# Fitting a minibinder to an antibiotic biosynthesis monooxygenase

An arginine stands out on one helix of this binding site, offering a charged tip for polar partners and a long stem for nonpolar packing. It belongs to the target, an antibiotic biosynthesis monooxygenase from Actinomycetota, which is paired here with a 90-residue minibinder.

Target sequence: MSIVVVATAFPVPEHRAEVIAAFEEAITRVHDEPGVERYALHEGPDRLVMIEEYESAEARSEHLKGKALGDLRSALEGKLSSALDVQVLTPHPAGDPQKGAL

Starting binder: SAAAGFSPAELAAIDAEARRLFREEVAAARAGRPSPIEGFKYDAELFRREPWRSLDRFERFYAERKGSLSPREQRVYERFIDFFLEEYGP

The two are predicted to dock like this:
Amino acid sequence: MSIVVVATAFPVPEHRAEVIAAFEEAITRVHDEPGVERYALHEGPDRLVMIEEYESAEARSEHLKGKALGDLRSALEGKLSSALDVQVLTPHPAGDPQKGAL
Amino acid sequence: SAAAGFSPAELAAIDAEARRLFREEVAAARAGRPSPIEGFKYDAELFRREPWRSLDRFERFYAERKGSLSPREQRVYERFIDFFLEEYGP
Repeated sequence: MSIVVVATAFPVPEHRAEVIAAFEEAITRVHDEPGVERYALHEGPDRLVMIEEYESAEARSEHLKGKALGDLRSALEGKLSSALDVQVLTPHPAGDPQKGAL
Repeated sequence: SAAAGFSPAELAAIDAEARRLFREEVAAARAGRPSPIEGFKYDAELFRREPWRSLDRFERFYAERKGSLSPREQRVYERFIDFFLEEYGP
């Protein structure tokens, strides 16, 4: 069963560019992980949002244990103002397949 | 998978125990109480702001003790780490 994750990071303002760079590095590696359907960074004025999709709970579990995420975890140390907000969601497709589904 | 040699019933019990420990750890951190995990010391303020650093501390704590733990205890702590990663992992 597909899993959608919305993960929100709140960078310390002085470290925003470093946090973006760390996510960019992780992205290039995560896109090669089996079962990762989407891992896409989004910017807000005071936050960064990763929108993610995995083929299964197992694919997400392997991603969470992977070296790319481990290195991201290390790179983010001391650079966020609070804990990441992670929301794990079940897809609810509706309407046009392109507009109503990820 | 079956690599650990546990029955489905035992895997379910291990999962439930690890989930309980993780919920208790989060509750203790929020309340400013000591970790319910025997021998593990953490900083509740650090947990609230940078839970990844608290996870790093737990992983070191586990690595130091792993050789003295039973296979069942090892799996409980590994599942605890999994729940921690699920809660805070992008």

All structures and effects described here come from computation, and none has been measured in an experiment.

The arginine is target R73, and it faces helix 3 of the binder. Binder helix 4 lies against target R60 and L64, while the binder's last residue, P90, sits among target F23, L69 and L84. Each mutant is made from the running best and compared with it, beginning with the starting binder.

## 1. E50→D/E86→A

Binder E50, in a loop, hydrogen-bonds to the backbone of target G78. Binder E86, in helix 4, rests against target L64 and makes a backbone hydrogen bond to R60. Is this mutant a weaker or stronger partner for the target?

Prediction: Apparently neither, so the running best stays. D50 has no steady contact, and A86 keeps the backbone bond but leaves L64. Both lost contacts seem dispensable, unless the substitutions offset each other.

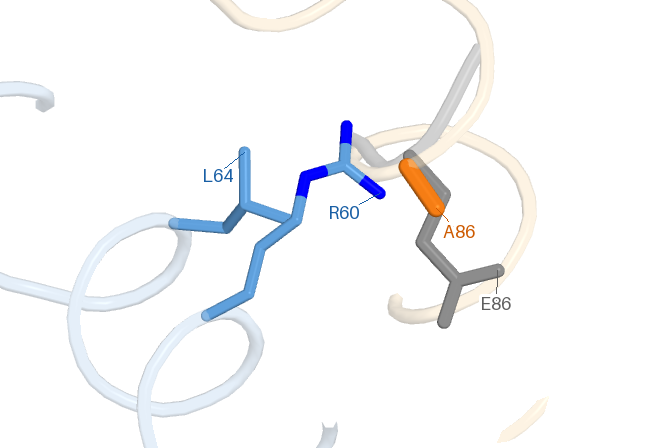
E86→A beside target R60 and L64, with the old side chain gray, the new one orange and target residues blue. In every panel, a dashed line is a polar contact in that particular model; the discussion ignores those that don't recur across predictions.

## 2. L85→I

Binder L85, in helix 4, lies against target L64. Is binding preserved in the L85→I mutant?

Prediction: No, it is expected to be reduced, and leucine stays. The mutant cannot be placed on the target with confidence. Isoleucine is as large as leucine but branches nearer the backbone, which may suit the helix or the local packing less well.

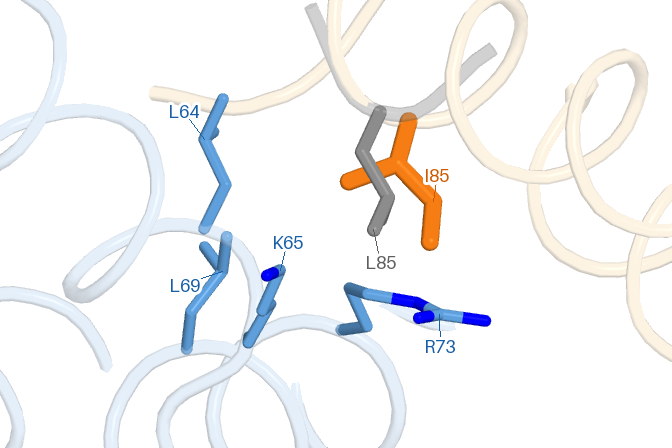
L85→I with target L64, K65, L69 and R73.

## 3. D56→P

Binder D56, in helix 3, forms a salt bridge with target R73. Is D56→P worth pursuing for binding?

Prediction: No, it is predicted to bind worse and is set aside. P56 makes no lasting contact, although binder E50 now leans on target G78. Proline cannot pair with arginine and lacks a backbone amide hydrogen, so it probably disturbs the helix as well as removing the bridge.

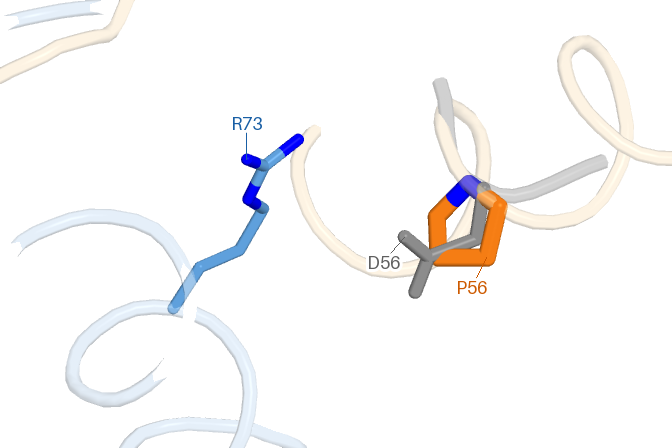
D56→P next to target R73.

## 4. E38→K

Binder E38 lies in a loop and has no steady contact with the target. How would E38→K change the binder's engagement?

Prediction: It leaves modelled engagement about the same and is not carried forward. K38 finds no partner either, so the position is probably too remote for a charge reversal to matter.

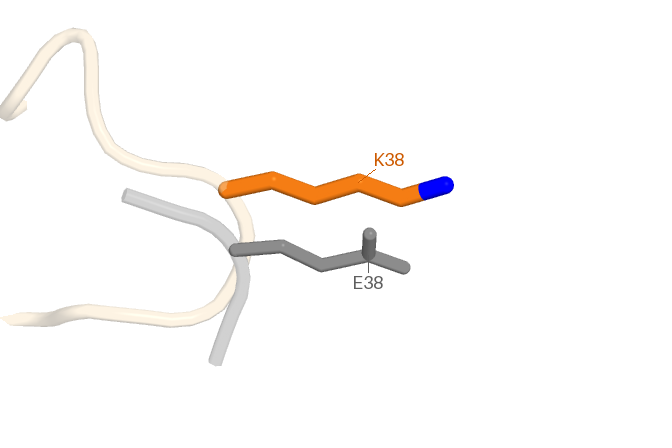
E38→K, with no target residue near enough to draw.

## 5. E50→Q

Binder E50 reaches from its loop to hydrogen-bond with the backbone of target G78. If E50→Q were made, would you call the result a stronger or weaker binder?

Prediction: Weaker, so glutamate stays. Q50 only grazes G78. Since aspartate is tolerated in mutant 1 without that hydrogen bond, the negative charge may matter more than the bond, though the second substitution there clouds the comparison.

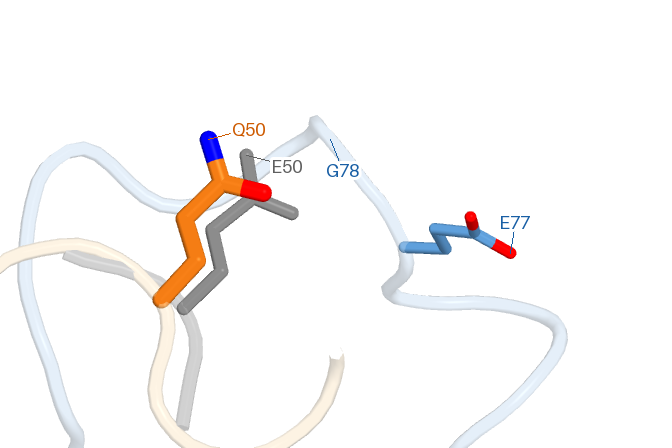
E50→Q near target E77 and G78.

## 6. L85→M/Y88→V

In binder helix 4, L85 contacts target L64 and Y88 rests on target A83. Will the target be bound less tightly after L85→M/Y88→V?

Prediction: Yes, less tightly, and neither substitution is kept. M85 reaches target L64 and L69, while V88 leaves A83 and only brushes L84 and V86. Binder L55 gains packing against target R73, and binder G89 a backbone hydrogen bond to target R60. Losing the tyrosine ring may outweigh these gains, but the two substitutions cannot be separated.

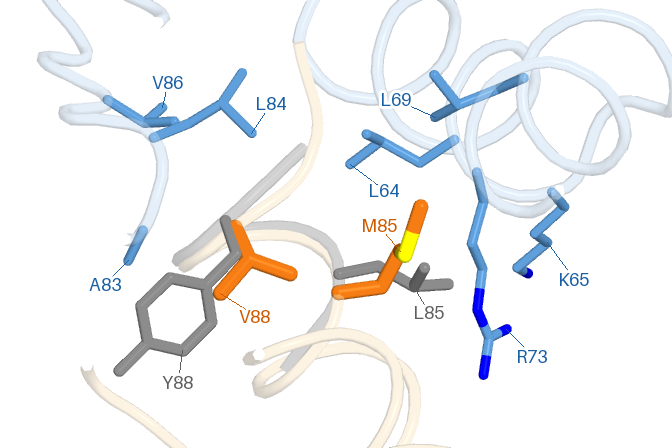
L85→M/Y88→V among target L64, K65, L69, R73, A83, L84 and V86.

## 7. L55→Y

Binder L55, in helix 3, makes only glancing contact with target R73. Is the L55→Y mutant a weaker or stronger partner?

Prediction: Weaker, it appears, and leucine stays. Y55 lies against R73 and binder E50 against target E77, but the salt bridges from binder E59 to R73 and binder D82 to target K65 disappear. The bulky ring may win its contact by shifting the rest of the interface.

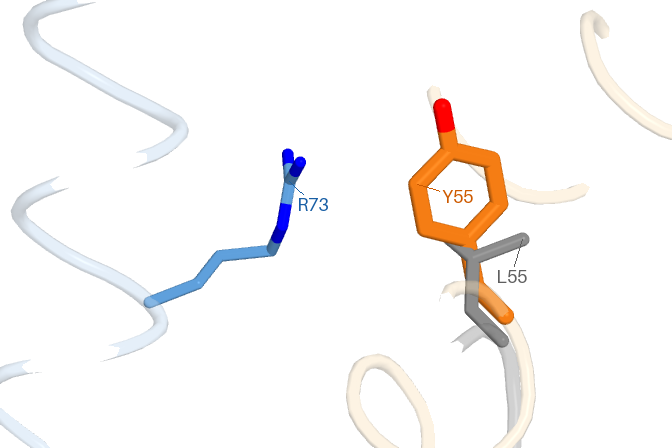
L55→Y beside target R73.

## 8. W52→L

Binder W52, in helix 3, presses against target R73 and L84. Is binding preserved in the W52→L mutant?

Prediction: Preserved and improved, making this the running best. L52 keeps the contact with R73 and gives up L84. No new contact explains the gain. Perhaps leucine supplies enough nonpolar surface for the arginine's stem and is easier to accommodate than tryptophan.

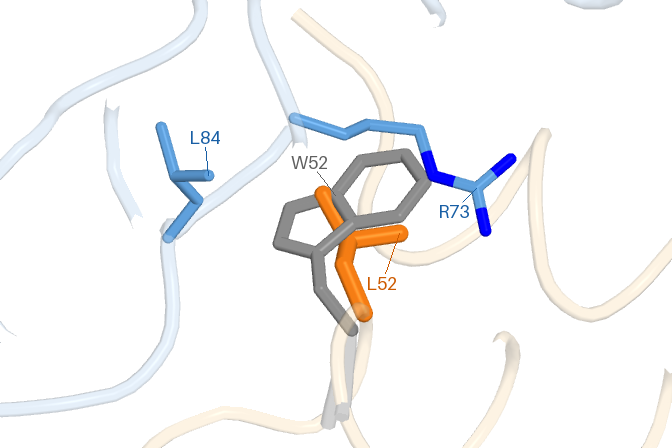
W52→L with target R73 and L84.

## 9. P90→F

Binder P90 nestles among target F23, L69 and L84, with backbone hydrogen bonds to target Y39 and H63. Is P90→F worth pursuing for binding?

Prediction: No, computed binding is worse, and proline stays. F90 keeps all those contacts and adds target L72 and L76, while binder L52 gains a backbone hydrogen bond to R73. The contacts do not account for the decline. Proline's compact, rigid ring may hold the chain end in a better position.

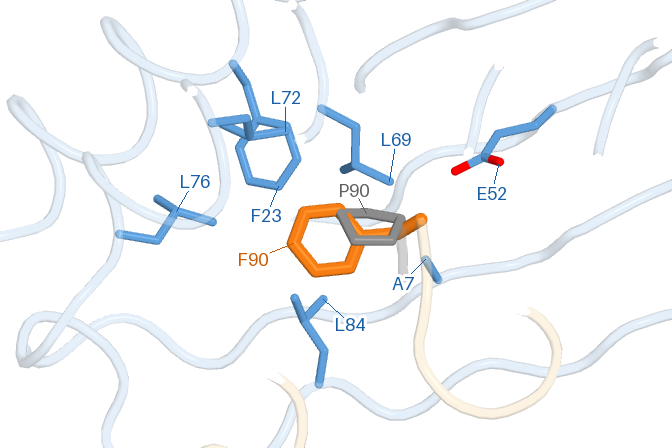
P90→F among target A7, F23, E52, L69, L72, L76 and L84.

## 10. E59→Q/E87→I

Binder E59, in helix 3, forms a salt bridge with target R73, and binder E87, in helix 4, skims target V86. How would E59→Q/E87→I change engagement?

Prediction: It greatly weakens modelled engagement, and the pair is dropped. No reliable bound arrangement emerges. Neutralizing a partner of R73 is a plausible cause, but neither substitution is tested alone.

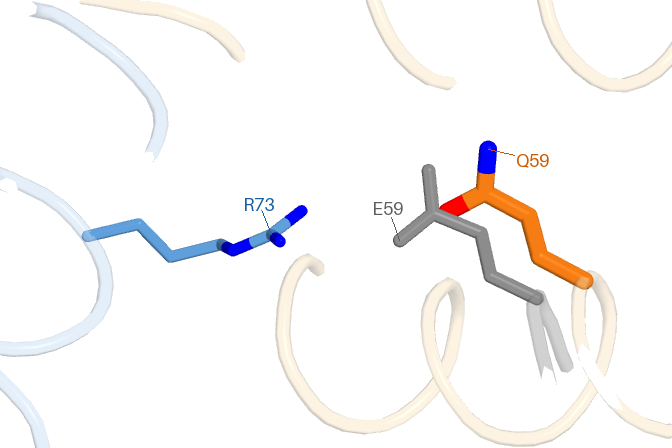
E59→Q next to target R73.

## 11. D56→S

Binder D56 still pairs its charge with target R73, as does E59 a helical turn away. If D56→S were made, would you call the result a stronger or weaker binder?

Prediction: Stronger, and S56 joins L52 in the running best. Serine hydrogen-bonds to R73, and binder L52 gains a backbone hydrogen bond to the same arginine. With E59 supplying negative charge, a small hydroxyl side chain may let R73 settle closer to the helix.

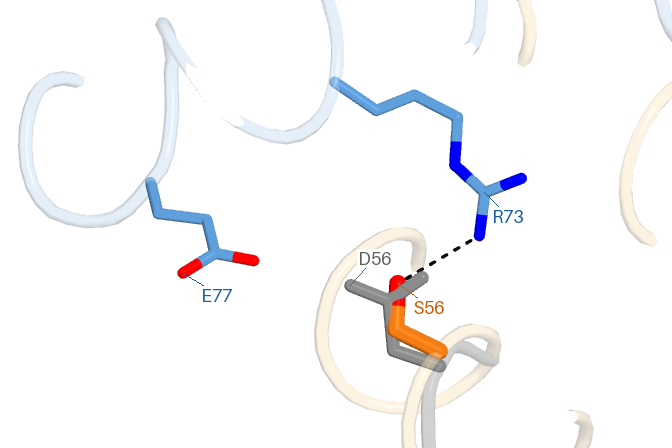
D56→S with target R73 and E77.

## 12. S56→F

Binder S56 now offers target R73 a hydrogen bond. Will the target be bound less tightly after S56→F?

Prediction: Yes, a looser hold is expected, so serine stays. F56 lies against R73, but its side chain cannot replace the hydrogen bond. Together with the proline and aspartate results, this suggests a preference for a small, neutral, polar residue.

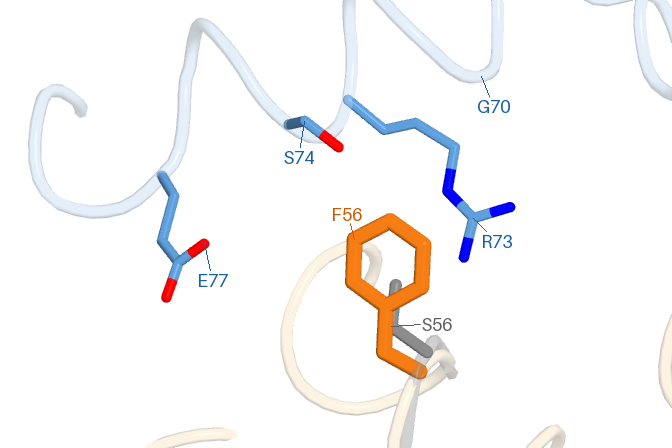
S56→F near target G70, R73, S74 and E77.

## 13. R48→Y/E86→F

Binder R48, in helix 2, just reaches target A83, and binder E86 makes a backbone hydrogen bond to target R60. Is this mutant a weaker or stronger partner?

Prediction: Weaker, it appears, and neither substitution is kept. Y48 stays at the fringe of A83. F86 retains the backbone bond and rests against target R60 and V88, and binder G89 adds a backbone bond to R60. However, binder P90 loses target F23, so one or both rings may displace the chain end.

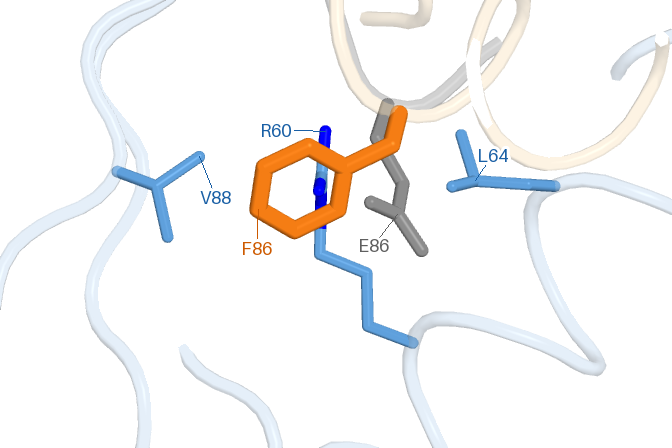
E86→F with target R60, L64 and V88.

## 14. L52→Q

Binder L52 meets target R73 through both packing and a backbone hydrogen bond. Is binding preserved in the L52→Q mutant?

Prediction: No, it is predicted to fall sharply, and leucine stays. Q52 still lies against R73 and hydrogen-bonds to it, but the backbone bond is gone and binder P90 loses target F23. With leucine also ahead of tryptophan, the position seems to need a nonpolar side chain of moderate size.

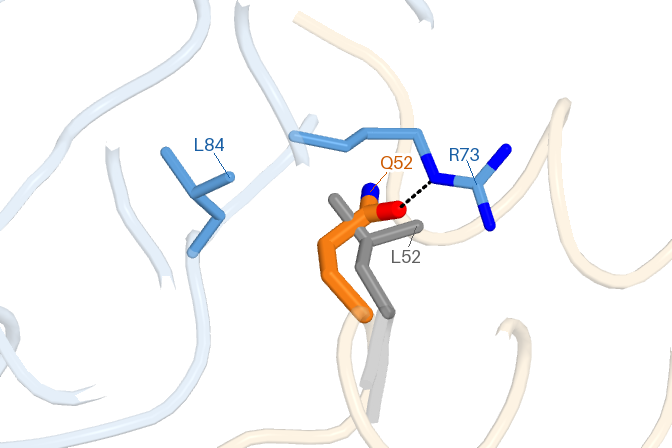
L52→Q beside target R73 and L84.

## 15. L55→Y

In the running best, which now carries L52 and S56, binder L55 sits against target R73. Is L55→Y worth pursuing in this setting?

Prediction: No, it is expected to bind far worse and is discarded. Its position on the target is too uncertain to assign contacts. The penalty exceeds that in mutant 7, perhaps because a closer fit around R73 leaves less room for a ring.

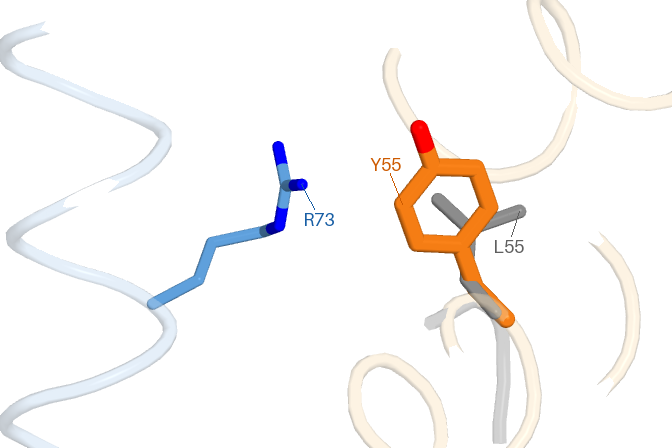
L55→Y next to target R73.

## 16. S56→D/E87→K

Binder S56 hydrogen-bonds to target R73, while binder E87 lightly touches target V86. How would S56→D/E87→K change engagement?

Prediction: It weakens computed engagement, leaving the running best as it is. D56 restores the salt bridge, but R73 loses its bond to the backbone of binder L52 and its packing with binder L85. K87 remains marginal to V86. The result agrees with the preference for serine in mutant 11, though the charge reversal at 87 may contribute.

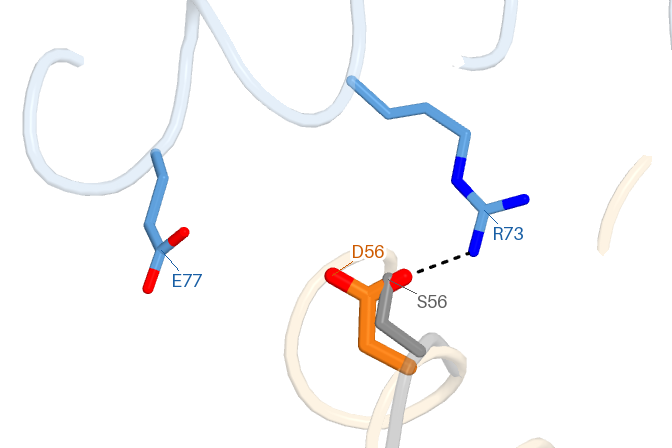
S56→D with target R73 and E77.

## 17. R48→K/S54→T

Binder R48 grazes target A83, and binder S54, in helix 3, has no steady partner on the target. If R48→K/S54→T were made, would you call the result a stronger or weaker binder?

Prediction: Stronger, and both substitutions enter the running best. K48 still only grazes A83, and T54 gains no lasting contact. The contacts leave the improvement unexplained, and neither substitution can be credited alone.

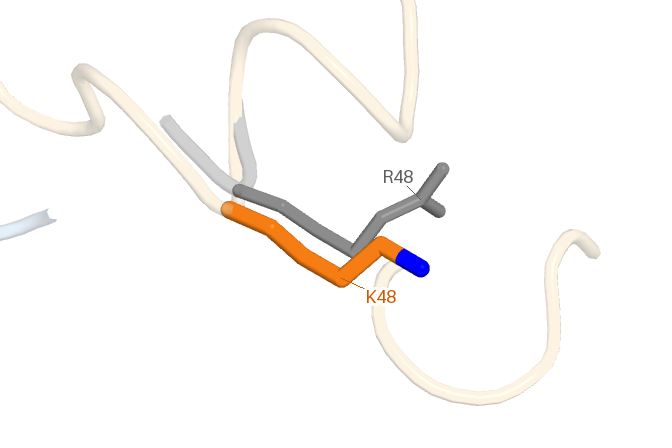
R48→K, with no target residue near enough to draw.

## What this target wants from a binder

The best design overall is mutant 17, which carries R48→K/W52→L/S54→T/D56→S. It is predicted to bind far better than the starting binder, and its interface is modelled with confidence.

Final binder: SAAAGFSPAELAAIDAEARRLFREEVAAARAGRPSPIEGFKYDAELFKREPLRTLSRFERFYAERKGSLSPREQRVYERFIDFFLEEYGP

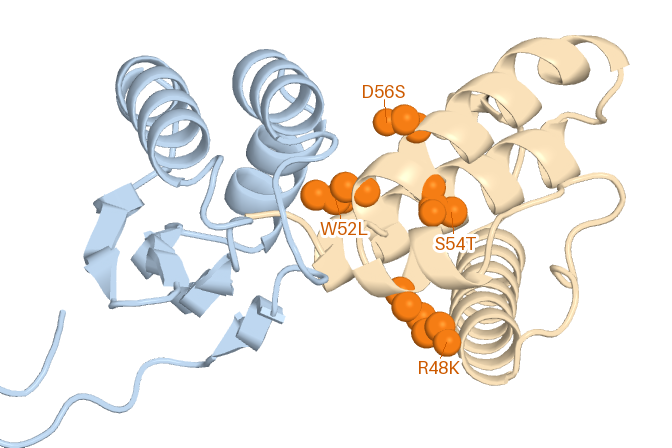
The whole final complex, with the target pale blue, the binder pale orange and side chains that differ from the start as orange spheres.

The predictions favor surrounding target R73 with modestly sized side chains: leucines at binder positions 52 and 55 for packing, serine at 56 for a hydrogen bond and, probably, glutamate at 59 for a salt bridge. Binder L85 completes the group by touching both target R73 and L64.

They also favor proline at binder position 90, set among target F23, L69 and L84 with its backbone bonded to Y39 and H63. Further backbone bonds join binder R49 to target A83 and binder E86 to target R60, while binder P51 and R53 rest on target A83 and E77, respectively. An acidic residue seems preferable at binder position 50, near target G78.

The predictions argue against aromatic rings at binder positions 52, 55, 56 and 90, glutamine at 50 or 52, proline at 56 and isoleucine at 85. Several bulkier mutants add contacts yet are predicted to bind worse, so this surface appears to reward fit more than size.